# Substitutions in a nanobody directed at a DUF4286 protein

An arginine stands next to a phenylalanine on one strand of the target, a DUF4286 domain-containing protein from Bacteroidota, offering a binder a positive charge and an aromatic ring in close succession. The binder here is a nanobody (VHH). None of its variants has been made or assayed, so all structures and effects on binding are computed predictions.

Target sequence: MYIYNVTINIENSVHDQWLEWMKSEHIPAMLDTGKFSKALMTKVQVEEEMGGVTYSIQYRTDSKETLQRYYEENADELRAQSRVFEGKFVAFRTELEIVCEQ

Starting nanobody: QVQLQESGGGLVQPGGSLRLSCAASGFTFSSFPMSWVRQAPGEGREWVSSIDTIFGSAYYADSVKGRFTIARDNVKNTLYLLMDSLKSDDTAVYYCARGALPFLADSWGQGTQVTVSS

Residues are numbered sequentially along each chain, not by an antibody scheme. The two target residues are Arg93 and Phe92. Each trial is compared with the baseline, the best design up to that point.

Trial 1. Asp52Tyr replaces a CDR2 aspartate that lies against the target's Phe92, forms a salt bridge with Arg93 and hydrogen-bonds to that arginine's backbone. The substitution is predicted to be very harmful. The variant cannot be placed reliably on the target; the lost charge, the bulk of the ring or both may be responsible.

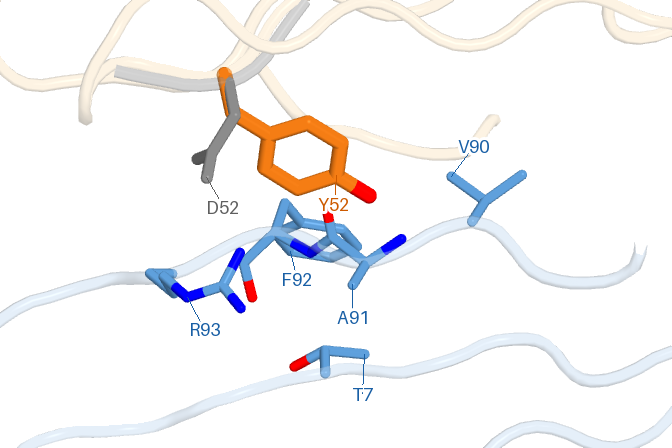
Asp52Tyr overlaid on the earlier pose, with the old side chain gray, the new one orange and target residues, including Phe92 and Arg93, blue. Each close-up shows one of several predicted models, with close polar atoms joined by dashes; a bond that most other predictions lack is treated as absent in the text.

Trial 2. Asp52Ser puts a small, neutral hydroxyl group in place of the same partner of target Arg93. This too is predicted to impair binding severely, and no dependable complex emerges. Serine is unlikely to crowd its neighbors, which points to the missing carboxylate as the cause.

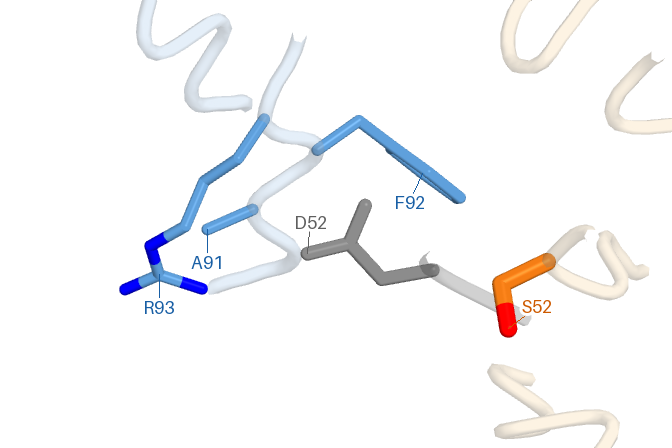
Asp52Ser beside target Ala91, Phe92 and Arg93.

Trial 3. Tyr59Glu alters a CDR2 tyrosine that covers the target's strand residues Phe89, Val90 and Ala91 and hydrogen-bonds to the Ala91 backbone. The change is predicted to be harmful. The new contacts are uncertain, but a charged side chain is probably a poor substitute for a ring on this nonpolar stretch.

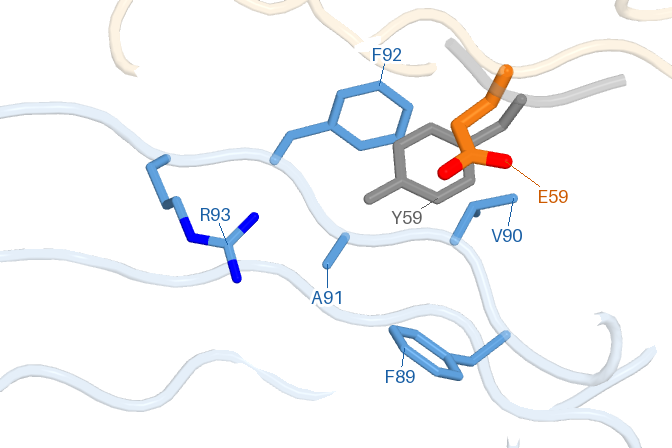
Tyr59Glu along the target strand from Phe89 to Arg93.

Trial 4. Asp52Trp brings the largest aromatic side chain to the spot where aspartate meets target Phe92 and Arg93. Binding is predicted to be greatly impaired, and the nanobody's position is left unresolved. An indole could in principle stack on phenylalanine, but it needs room and cannot replace a salt bridge.

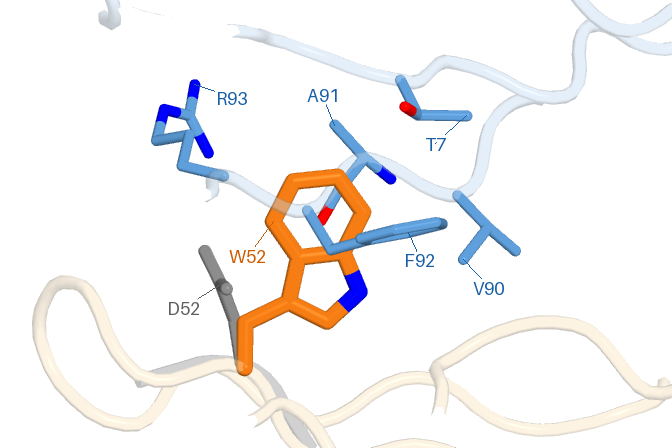
Asp52Trp overlaid on the earlier pose, near target Thr7, Phe92 and Arg93.

Trial 5. Ile54Thr changes a CDR2 isoleucine that rests against Tyr71 on a target helix and Arg93 and Glu95 on the strand. The predicted effect is very harmful, with no trustworthy model of the complex. Threonine keeps the branched shape but is smaller and more polar, so the site seems to need isoleucine's hydrocarbon surface.

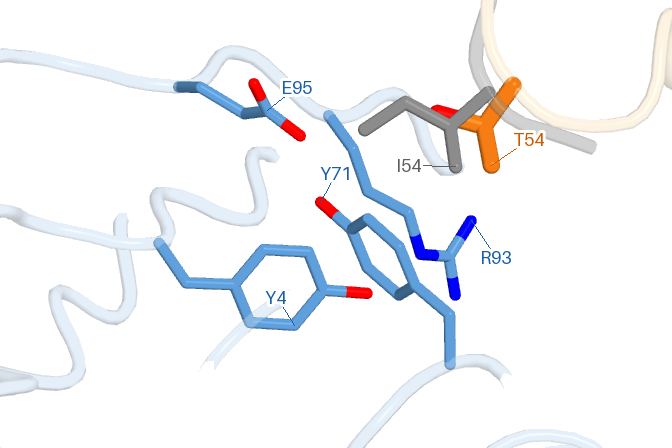
Ile54Thr overlaid on the earlier pose, among target Tyr4, Tyr71, Arg93 and Glu95.

Trial 6. Asp52Glu adds one methylene to the acid that touches target Phe92 and engages both the side chain and backbone of Arg93. It is predicted to improve binding, and Glu52 enters the baseline. The glutamate keeps the Phe92 contact and the salt bridge, though not the backbone hydrogen bond. Its extra reach may let the charges pair more comfortably.

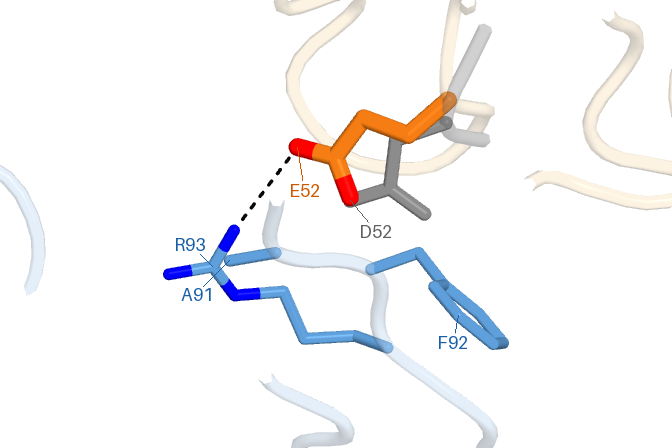
Asp52Glu with target Ala91, Phe92 and Arg93.

Trial 7. Phe55Gly removes a CDR2 ring that contacts the target's helical residues Tyr71, Ala75 and Arg79, as well as Arg93. This is predicted to impair binding sharply. No reliable arrangement is found; glycine presumably leaves a gap between helix and strand and may also loosen the loop.

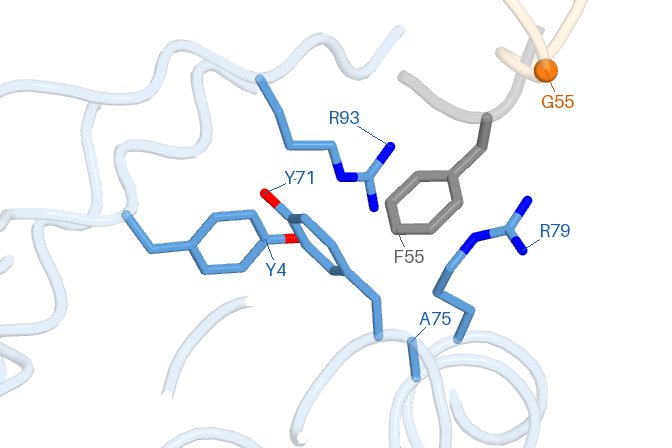
Phe55Gly overlaid on the earlier pose, facing target Tyr71, Ala75, Arg79 and Arg93.

Trial 8. Glu52Ile exchanges the glutamate, which lies on target Phe92 and pairs with Arg93, for a branched hydrocarbon. The exchange is predicted to be very harmful and leaves the binding geometry uncertain. Nonpolar surface apparently cannot make up for the charge.

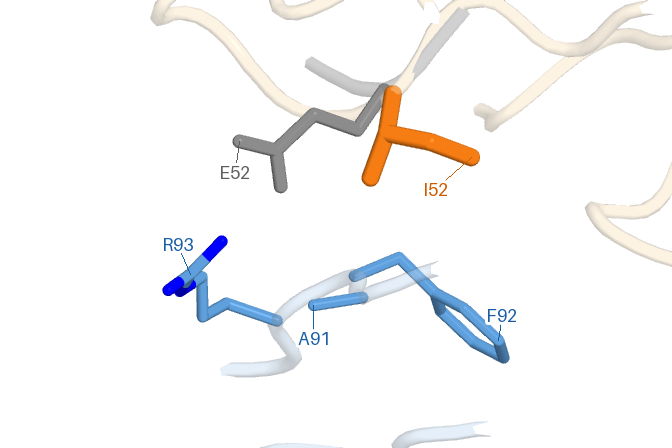
Glu52Ile overlaid on the earlier pose, beside target Ala91, Phe92 and Arg93.

Trial 9. Ser57Lys replaces a CDR2 serine that, in the baseline, hydrogen-bonds to target Arg79. The substitution is predicted to impair binding. Lysine only grazes target Glu86, and the nanobody's Leu101 loses contact with target Asn9. The likely cost is trading a hydrogen bond for a positive charge near an arginine.

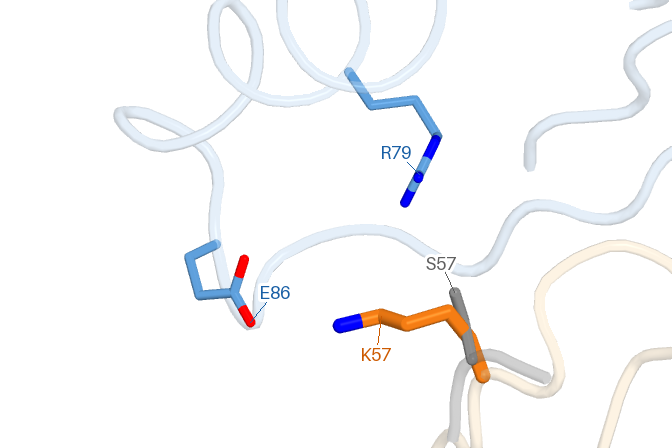
Ser57Lys with target Arg79 and Glu86.

Trial 10. Ser57Asp turns the same hydrogen-bond partner of target Arg79 into an acid. It is predicted to be helpful, and Asp57 joins Glu52 in the baseline. The aspartate forms salt bridges with both Arg79 and Arg93. Taken with the lysine result, this suggests that complementary charge matters here.

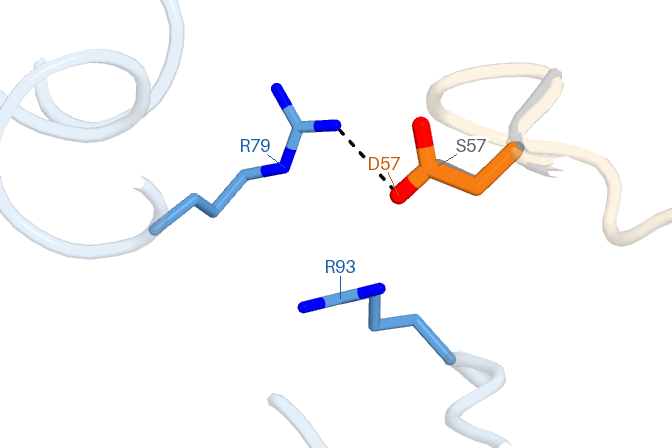
Ser57Asp with target Arg79 and Arg93.

Trial 11. Ala100Pro alters a CDR3 alanine that sits against target Phe92. The prediction is that it impairs binding. Proline still touches Phe92, but the nanobody's Leu101 loses that ring and its Phe103 loses target Val44. Proline's constrained backbone may shift the residues that follow it.

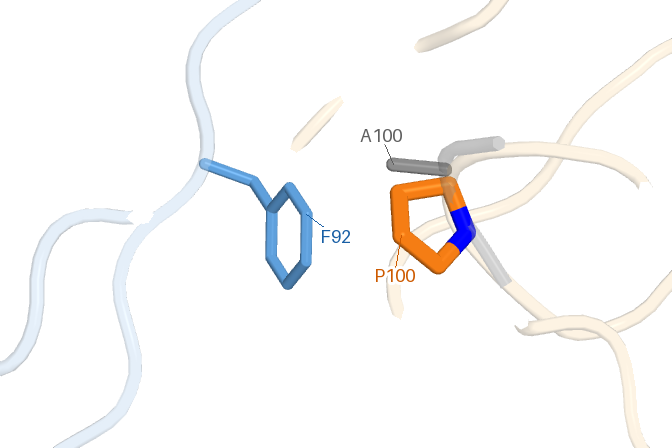
Ala100Pro next to target Phe92.

Trial 12. Pro33Ile replaces a CDR1 proline that only brushes target Phe92 in the current baseline. It is predicted to be very harmful. Isoleucine makes fuller contact with Phe92, yet the nanobody's Leu101 comes away from target Asn9, Met50 and Val90. A local gain in packing appears to be paid for by displacing CDR3.

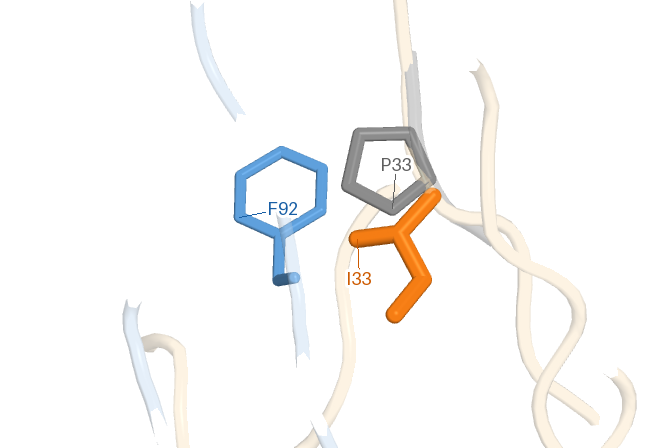
Pro33Ile next to target Phe92.

Trial 13. Glu52Met substitutes a flexible, uncharged chain of similar length for the acid that contacts target Phe92 and Arg93. Binding is predicted to be severely impaired, and the complex cannot be modelled with confidence. Reach without a negative charge seems insufficient.

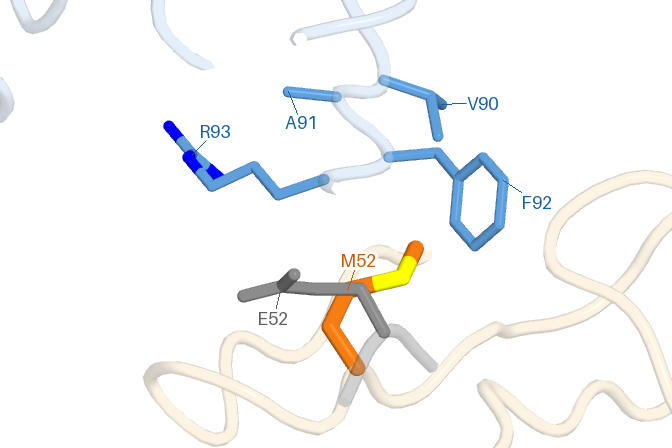
Glu52Met along the target strand from Val90 to Arg93.

Trial 14. Phe55Gly again takes the ring away from target Tyr71, Ala75, Arg79 and Arg93, now in a baseline carrying Asp57. Once more it is predicted to be very harmful, with no settled placement of the nanobody. The added acid apparently cannot compensate for the lost packing.

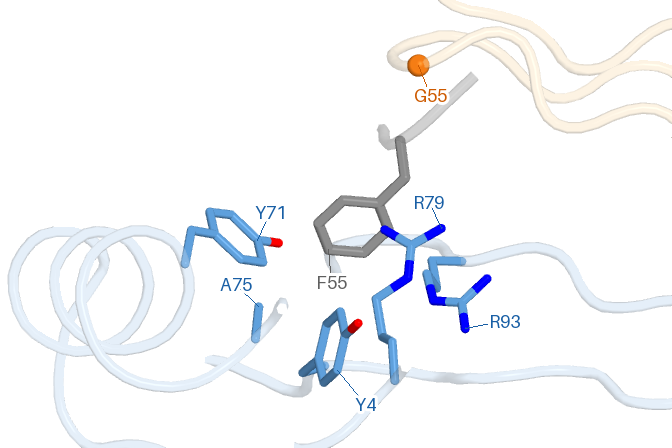
Phe55Gly facing target Tyr71, Ala75, Arg79 and Arg93.

Trial 15. Asp57Leu swaps the aspartate bridging target Arg79 and Arg93 for a nonpolar residue of similar shape. The swap is predicted to impair binding. Leucine makes only glancing contact with the arginines, and the nanobody's Leu101 parts from target Asn9. Loss of the salt bridges is the simplest explanation.

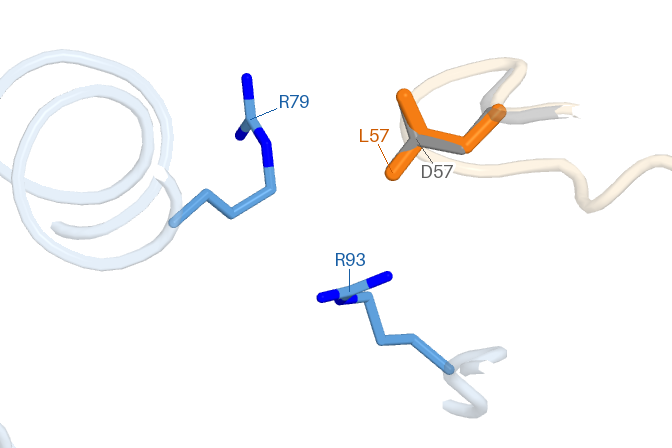
Asp57Leu with target Arg79 and Arg93.

Trial 16. Thr53Trp enlarges a CDR2 residue that has no consistent contact with the target. The effect is predicted to be harmful. Tryptophan gains a hydrogen bond to the backbone of target Arg93, while the nanobody's Asp57 loses its salt bridge to that residue. Fitting in the ring may disturb an interaction worth more than the one it adds.

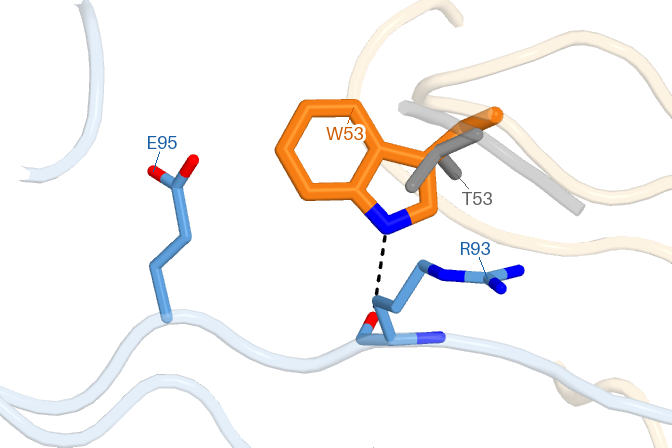
Thr53Trp near target Arg93 and Glu95.

Trial 17. Phe103Ala trims a CDR3 ring that contacts the target's loop residues Val44, Val46 and Glu48 and its strand residue Thr54. The substitution is predicted to improve binding greatly and is kept. Ala103 lies against Glu48 and hydrogen-bonds to it through its own backbone, and the nanobody's Pro102 now touches Glu48 too. The nanobody's Lys65 loses a hydrogen bond to the backbone of target Gly87, and its Leu104 leaves target Phe92. The smaller side chain probably lets CDR3 settle closer to the target loop.

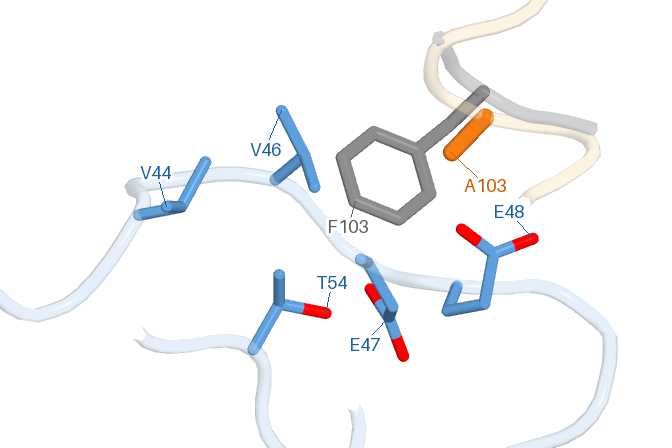
Phe103Ala among target Val44, Val46, Glu47, Glu48 and Thr54.

The best design overall is Asp52Glu+Ser57Asp+Phe103Ala. It is predicted to bind far better than the starting nanobody, and its interface is modelled with confidence.

Final nanobody: QVQLQESGGGLVQPGGSLRLSCAASGFTFSSFPMSWVRQAPGEGREWVSSIETIFGDAYYADSVKGRFTIARDNVKNTLYLLMDSLKSDDTAVYYCARGALPALADSWGQGTQVTVSS

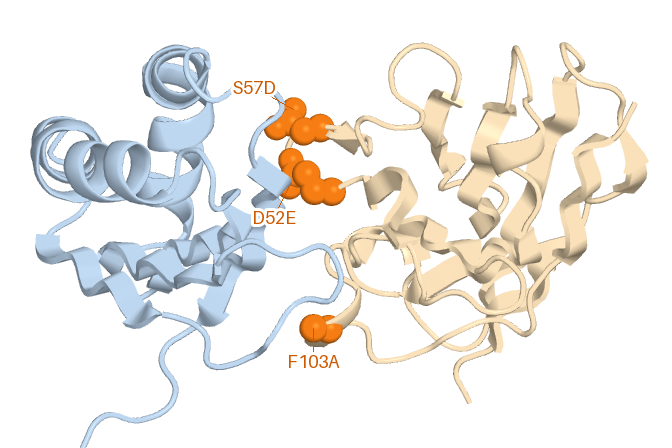
The final complex, with the target pale blue, the nanobody pale orange and side chains that differ from the start as orange spheres.

For this target, the predictions favor a CDR2 that meets the site's two arginines with both negative charge and nonpolar packing. Nanobody position 52 needs an acid, preferably glutamate, to pair with target Arg93, and aspartate at 57 reaches both Arg79 and Arg93. The nanobody's Ile54 and Phe55 supply hydrophobic bulk between the target's helix and strand, while its Tyr59 covers the strand from Phe89 to Ala91. In CDR3, the predictions prefer alanine to phenylalanine at 103, with Leu101 spread over target Asn9, Met50, Val90 and Phe92.

They disfavor an uncharged residue at nanobody position 52, lysine or leucine at 57, and smaller or more polar replacements at 54, 55 and 59. Isoleucine at 33, tryptophan at 53 and proline at 100 are also best avoided: in the models, each keeps or gains a contact of its own while other nanobody residues lose theirs.